# Mutating a nanobody against a helix-turn-helix regulator

The target is a helix-turn-helix transcriptional regulator from Bacillota, possibly a single domain of it. Its binding site is mostly helical, with charged side chains beside a hydrophobic patch.

Target sequence: MKRLRLIKARKSRGWTQAQTADKLGITPSFYGMIEQGARNPRLPLALAMEALFGLPASELFPDLFFGNKPNVTLPSMGHDATDKHADALDATGTE

Starting nanobody (VHH): EVQLVESGGGVVQPGGSLRLSCVASRIDFSGAGMAWYRQTPGNQRDWLATIIGDFYRTYADSVKGRFTVSRDNAKNTVYLQMNSLRPEDTALYYCRDLIYDYWGQGTLVTVSS

The two are predicted to dock like this:
Amino acid sequence: MKRLRLIKARKSRGWTQAQTADKLGITPSFYGMIEQGARNPRLPLALAMEALFGLPASELFPDLFFGNKPNVTLPSMGHDATDKHADALDATGTE
Amino acid sequence: EVQLVESGGGVVQPGGSLRLSCVASRIDFSGAGMAWYRQTPGNQRDWLATIIGDFYRTYADSVKGRFTVSRDNAKNTVYLQMNSLRPEDTALYYCRDLIYDYWGQGTLVTVSS
């Protein structure tokens, strides 16, 4: 399910998916999958996206909060298929 | 409008350390993401590190383990701690505001062999 508010937020800034991925330090493919609801951000990335777009995660990823696909229920450190630079807080070894 | 000022560049021997600072002059910086880049003559700017919010930090593979990005929100400042410097790290270092895509003027780092 597409995350329409996230897509709108990006487009209102005039950013492409690739530009947005670059700002977040992740691949464009992974970012695109996040917009399509096919992949979920881990908590650090979700918080970064809140800060970047100025919107709460409940608006950016409503499916994670309001019931359609709760695989990354409120800030569980899910680790589906992300694998890039979008590291958890312990990327440098401390939490 | 955001104005970014980098500082802390200089000349250092290989294996040395420097800490760069990027000070933002606008109040709306406190919610922003910042990134560090560097550029050598004849090349495009290379991404080094990104910090967004209080907890999100990512690094290019070339600097992982040697460079650390951090921030002090009370001072509207982002830092780049550079350790174990190599001659290849010689470059002009820039900070970038990720919300509005402003860039500073850069601070020069020279690692002399």

Numbering runs sequentially along each chain and follows no antibody scheme. Every structure and binding outcome here is computed rather than measured.

Initially, the binder's CDR2 covers target L24, P44, L45 and A48, its CDR3 meets target D22, K23 and L52, and its framework W47 rests against target G25. This design serves as the first lead.

## Variant 1: Y to M at position 56

Binder Y56 hydrogen-bonds to the backbone of target L24 and lies against L24, P44, L45 and A48. The model predicts greatly impaired binding with methionine, so the lead stands. The variant cannot be placed reliably on the target. Methionine is hydrophobic, but probably cannot replace the ring's broad surface and hydroxyl group.

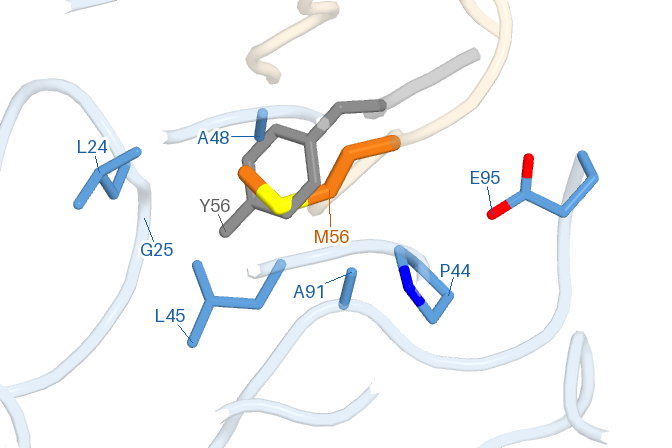
Y to M at position 56, with the old side chain gray, the new one orange, and target residues including L24, P44, L45 and A48 blue. Each close-up shows one of several predicted models, with close polar atoms joined by dashes; some don't hold up in repeat predictions, and the text doesn't count them.

## Variant 2: G to I at position 53, D to V at 101

Binder G53 grazes target A51, while D101 in CDR3 forms a salt bridge with target K23. Severe impairment of binding is the probable result, and no dependable complex emerges. Valine cannot pair with a charge, and isoleucine may crowd CDR2; either could be responsible.

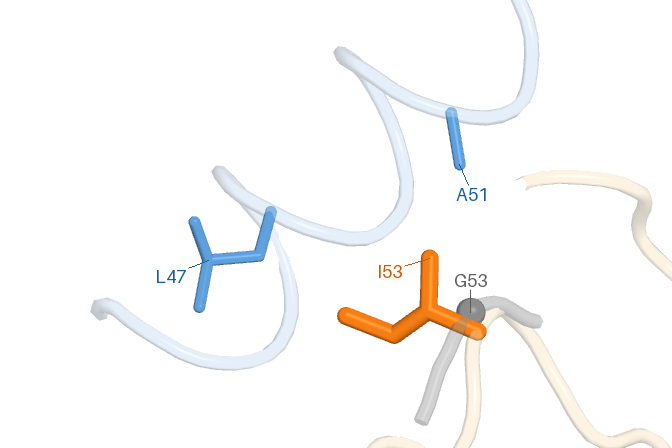
G to I at position 53, overlaid on the lead's pose near target L47 and A51.

## Variant 3: F to K at position 55, I to D at 99

Binder F55 lightly contacts target L47, and binder I99 leans on target L52. This variant's affinity probably sinks far below the current lead's. Its placement is uncertain, but both mutations would bring a charge toward a leucine, which cannot compensate for displaced water.

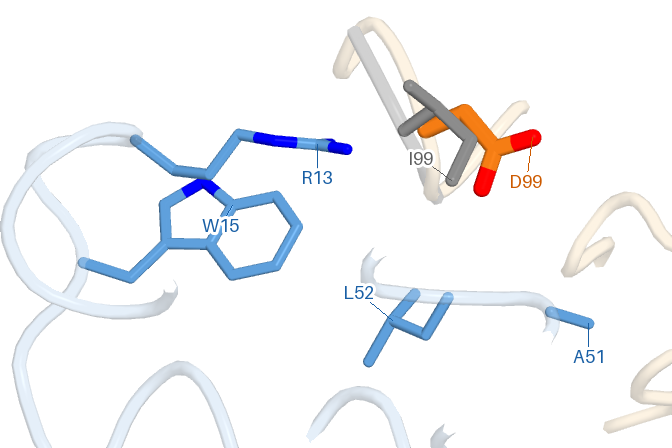
I to D at position 99, overlaid on the lead's pose near target R13, W15, A51 and L52.

## Variant 4: I to N at position 52, Y to F at 56

Binder I52 contacts target L24 and A48, sharing the patch where binder Y56 sits and hydrogen-bonds. The two mutations are expected to lower affinity sharply, and the bound arrangement is unresolved. Keeping a ring at 56 is insufficient here, perhaps because the hydroxyl is missing or because asparagine is too polar for the patch.

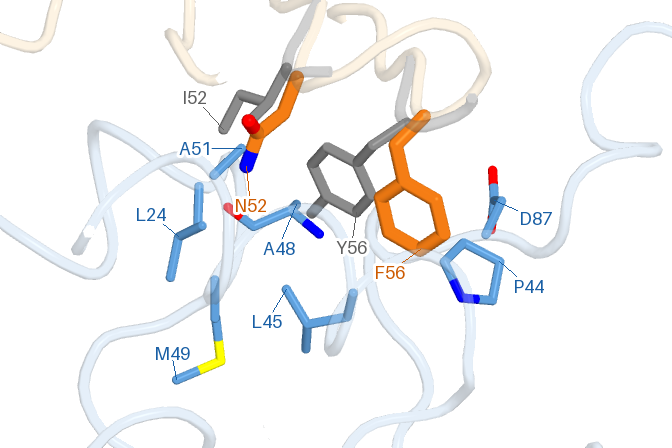
I to N at position 52 and Y to F at 56, overlaid on the lead's pose near target L24, P44, L45 and A48.

## Variant 5: R to L at position 96, D to L at 101

Binder R96 forms a salt bridge with target D22, although it lies near the like-charged target K23, the partner of binder D101. Introduced together, the leucines are a major predicted setback, with no trustworthy pose. Hydrophobic side chains likely substitute poorly for these charge pairs.

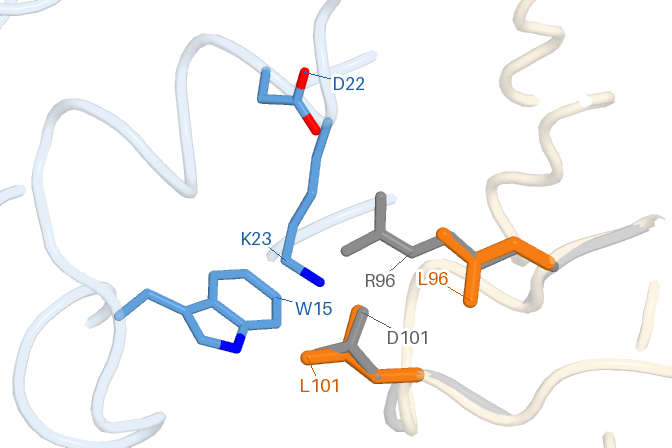
R to L at position 96 and D to L at 101, overlaid on the lead's pose near target W15, D22 and K23.

## Variant 6: T to D at position 50, D to E at 101

Binder T50 in CDR2 brushes target K23, which binder D101 pairs with. Modelling indicates greatly impaired binding and leaves the new contacts unknown. Glutamate keeps the charge but may reach too far, while aspartate at 50 may be costly to bury.

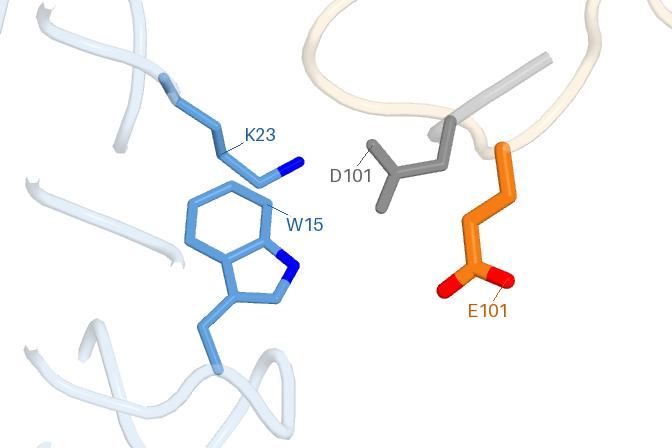
D to E at position 101, overlaid on the lead's pose near target W15 and K23.

## Variant 7: F to W at position 55, T to N at 58

In CDR2, F55 only skims target L47, as T58 does target L24 and G25. The verdict is a probable improvement in binding, and this variant becomes the current lead.

The pose shifts. Binder W55 covers target P44, L47, A48 and A51 and hydrogen-bonds to the P44 backbone, while binder N58 rests on target G25 and bonds to its backbone. Binder T50 gains a hydrogen bond to the target K23 backbone, and binder D101 gains one to target W15. These additions apparently outweigh the packing lost between binder I52 and target L24, and between binder I99 and target L52. Neither mutation can be credited alone.

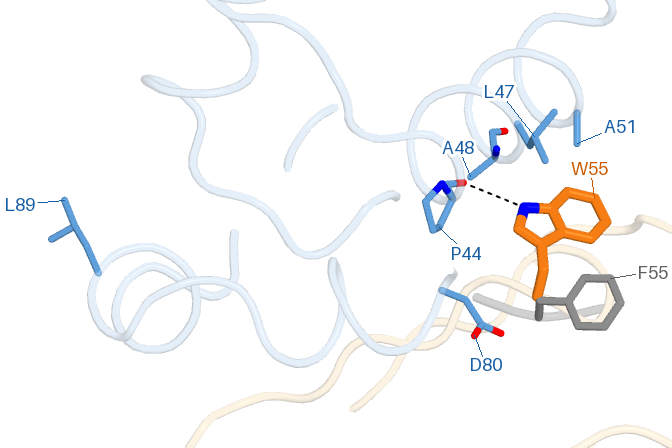
F to W at position 55, with target P44, L47, A48 and A51.

## Variant 8: R to Y at position 57, L to S at 98

Binder R57 has no persistent target contact. Binder L98 lies against target K23 and hydrogen-bonds to it through its own backbone. Affinity probably falls far below the current lead's, and the binding geometry is unclear. Serine could still make a backbone bond, so lost leucine packing is plausible, though tyrosine may also contribute.

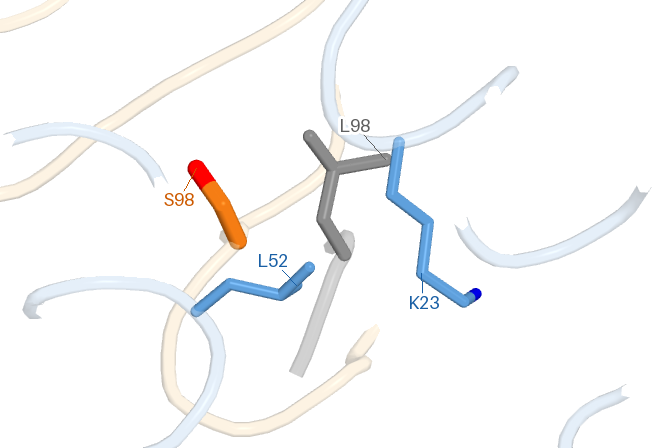
L to S at position 98, with target K23 and L52.

## Variant 9: T to D at position 50, I to M at 99

Binder T50 now bonds to the target K23 backbone, while binder I99 only grazes target R13, W15, A51 and L52. The pair is expected to lower affinity greatly and yields no reliable complex. Charged aspartate cannot donate a hydrogen bond as threonine can, a possible cause that remains entangled with the methionine.

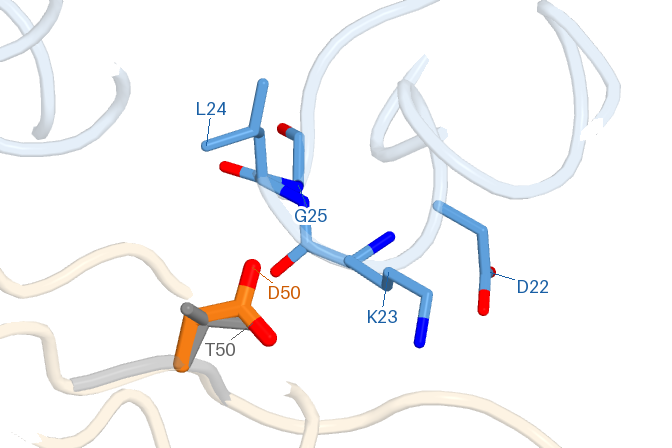
T to D at position 50, overlaid on the lead's pose near target D22 through G25.

## Variant 10: W to Y at position 55

Binder W55 spans target P44, L47, A48 and A51, bonding to the P44 backbone. Introduced alone, tyrosine is a predicted improvement for binding and is carried forward.

The binder repositions, with Y55 contacting target L47 and A48 and hydrogen-bonding to the L47 backbone. Since the smaller ring does better, fit and polar-group placement seem to matter more here than area covered.

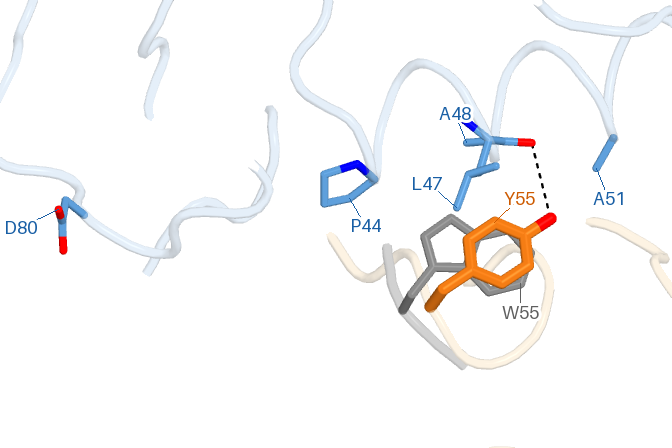
W to Y at position 55, with target P44, L47, A48 and A51.

## Variant 11: R to Y at position 57, L to W at 98

Binder R57 now brushes target T92 and G93, and binder L98 still holds target K23. The computed outcome is severely impaired binding, without a settled pose. Tryptophan may be too bulky beside the lysine, but the tyrosine again confounds the comparison.

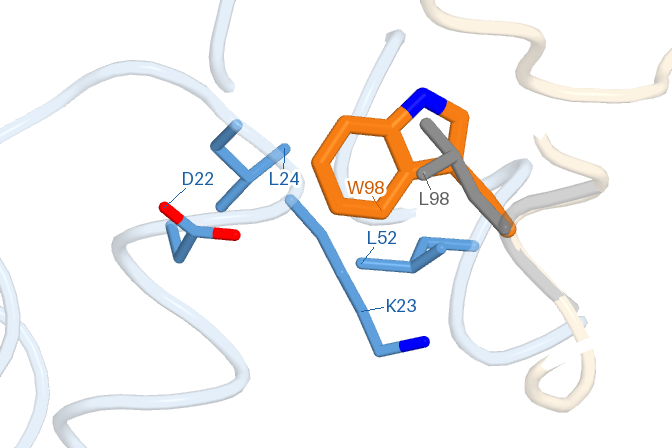
L to W at position 98, overlaid on the lead's pose near target D22, K23, L24 and L52.

## Variant 12: Y to D at position 55, L to I at 98

Binder Y55 engages target L47 and A48, while binder L98 adjoins target K23. Together the mutations bring a probable large impairment, and their contacts cannot be assigned. Aspartate likely suits the hydrophobic patch poorly, and isoleucine's branching near the backbone could disturb CDR3.

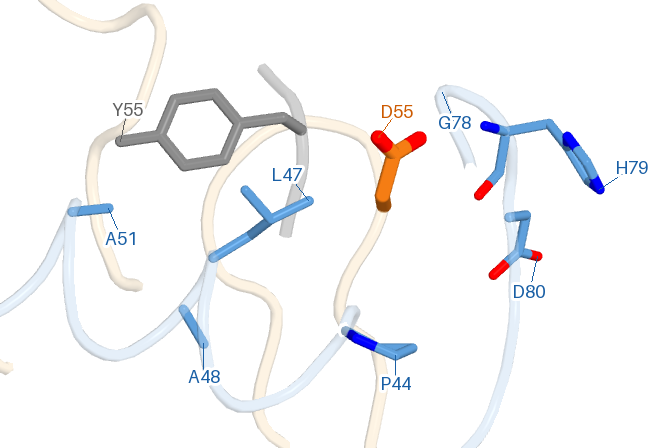
Y to D at position 55, with target P44, L47, A48 and A51.

## Variant 13: R to L at position 96

Binder R96 pairs with target D22 despite the nearby positive charge of target K23. With leucine, affinity probably drops far below the current lead's, and no credible pose results. This single mutation suggests that arginine's salt bridge, or its role in shaping CDR3, outweighs any repulsion.

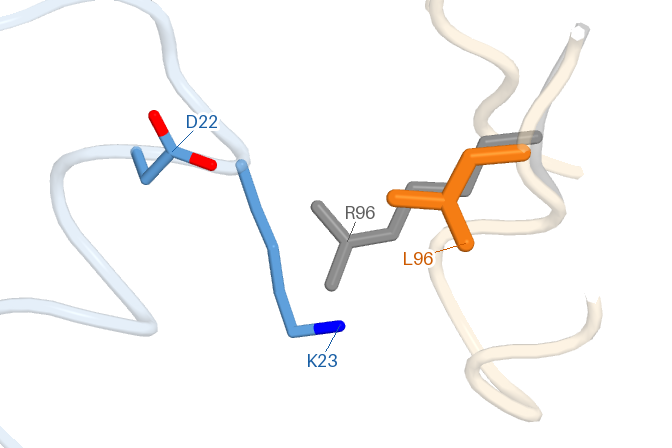
R to L at position 96, with target D22 and K23.

## Variant 14: G to A at position 33, Y to N at 100

Neither G33 in CDR1 nor Y100 in CDR3 contacts the target consistently. These mutations are expected to raise affinity, and both enter the current lead.

Binder A33 just reaches target L52, and N100 makes no lasting contact, but neighboring I99 gains a hydrogen bond from its backbone to target R13. The benefit may therefore be indirect, with either mutation adjusting the loops.

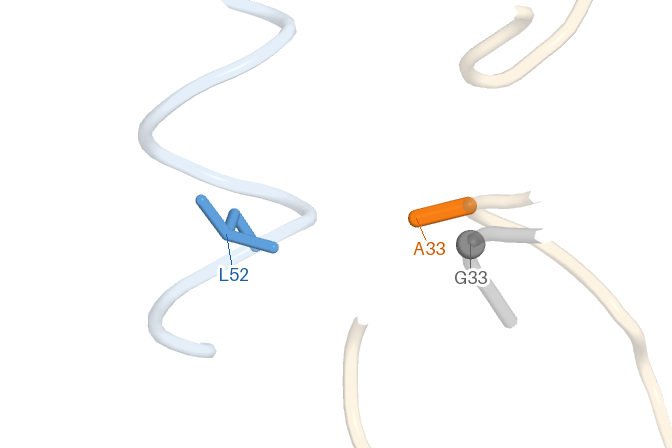
G to A at position 33, with target L52.

## Variant 15: Y to M at position 56, D to A at 101

Binder Y56 retains its original contacts and also reaches target A88, while binder D101 links target W15 and K23. The model predicts much weaker binding and cannot position the variant with confidence. The likely cause is removal of the tyrosine, already costly in variant 1, perhaps compounded by losing the carboxylate.

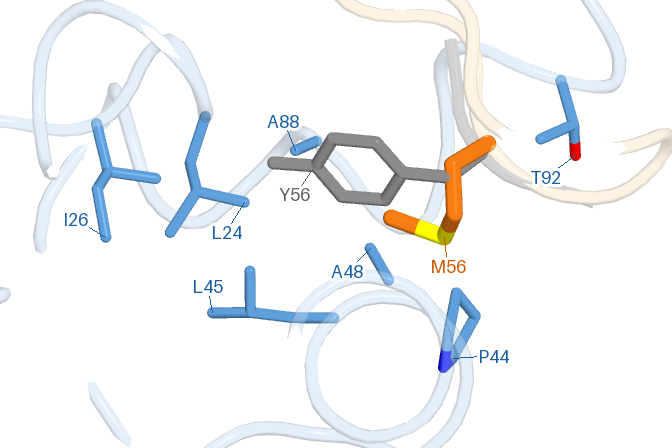
Y to M at position 56, overlaid on the lead's pose near target L24, P44, L45, A48 and A88.

## Variant 16: R to Y at position 57, Y to F at 59

Binder R57 skims target A88 and A91, and binder Y59 has no stable target contact. A large impairment of binding is probable.

Neither new ring engages the target steadily, but the pose shifts and binder N58 loses a hydrogen bond that it makes to the target L24 backbone in the lead. Direct contacts at 57 and 59 do not explain the result; altered CDR2 shape might.

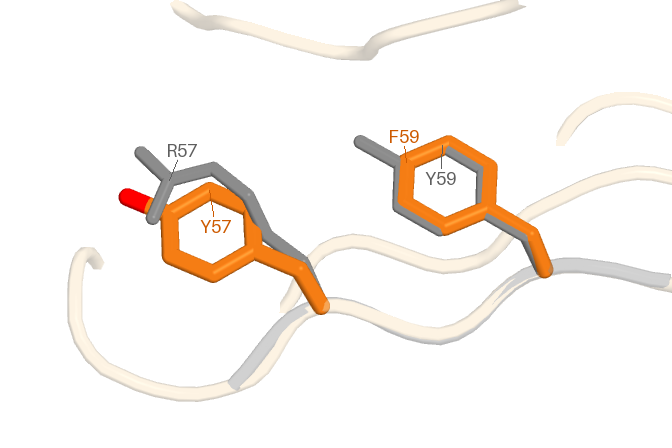
R to Y at position 57 and Y to F at 59, with the old binder overlaid on the new pose and no target residue close enough to draw.

## Variant 17: Y to R at position 55, L to F at 98

Binder Y55 now simply rests against target L47, and binder L98 keeps its packing and backbone bond with target K23. The mutations are expected to reduce affinity steeply, leaving the complex ill defined. A charge beside the target leucine or a rigid ring beside the lysine could each fit poorly.

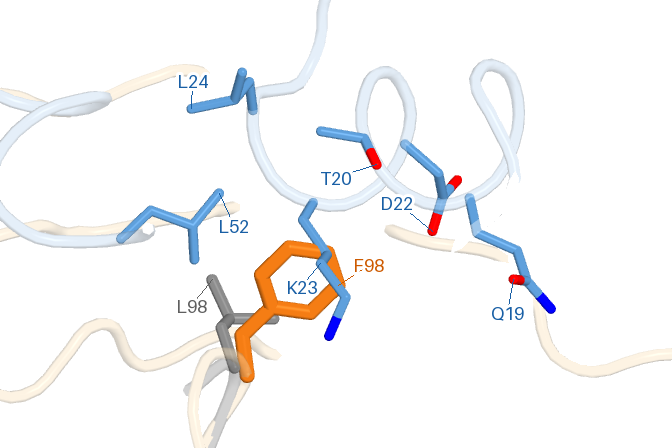
L to F at position 98, overlaid on the lead's pose near target D22, K23, L24 and L52.

## Variant 18: I to V at position 52, D to S at 101

Binder I52 contacts target A48, while binder D101 bonds to target W15 and pairs with K23. Introduced into this binder, the shorter side chains are a large predicted setback, with no dependable placement. Serine cannot form the salt bridge, and valine may leave a gap.

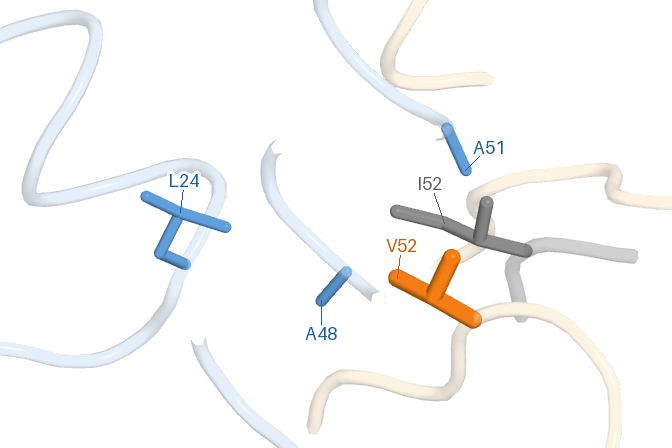
I to V at position 52, with target L24, A48 and A51.

## The resulting design

Variant 14 is the best design overall: EVQLVESGGGVVQPGGSLRLSCVASRIDFSGAAMAWYRQTPGNQRDWLATIIGDYYRNYADSVKGRFTVSRDNAKNTVYLQMNSLRPEDTALYYCRDLINDYWGQGTLVTVSS

It carries G to A at position 33, F to Y at 55, T to N at 58 and Y to N at 100. Its predicted binding is far better than the starting design's, with moderate confidence in the modelled interface.

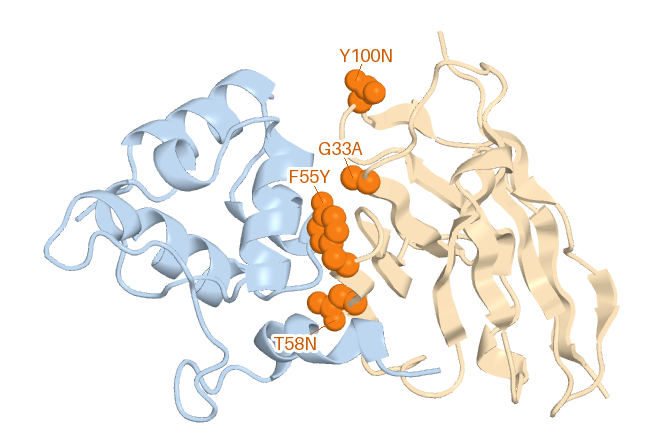
The final complex, with the target pale blue, the binder pale orange and side chains that differ from the start as orange spheres.

## What this target wants from a binder

On the hydrophobic patch, the predictions favor tyrosines at binder positions 55 and 56, the first against target L47 and the second across L24, P44, L45 and A48. Binder I52 adds aliphatic packing, while small polar side chains, T50 and N58, hydrogen-bond to the target backbone from K23 to G25.

At the charged edge, they favor binder D101 for target K23 and W15, with binder L98 alongside the lysine and I99 reaching target R13 and L52. Arginine is preferred over leucine at binder position 96, although its salt bridge is absent from the final model, where framework Y37 and W47 contact target D22. Binder A33 and N100 are favored as a pair.

The predictions argue most directly against methionine at binder position 56 and leucine at 96. Evidence from paired mutations, which is less specific, also discourages charges at 55, aspartate at 50, tyrosine at 57, and replacement of I52, L98, I99 or D101.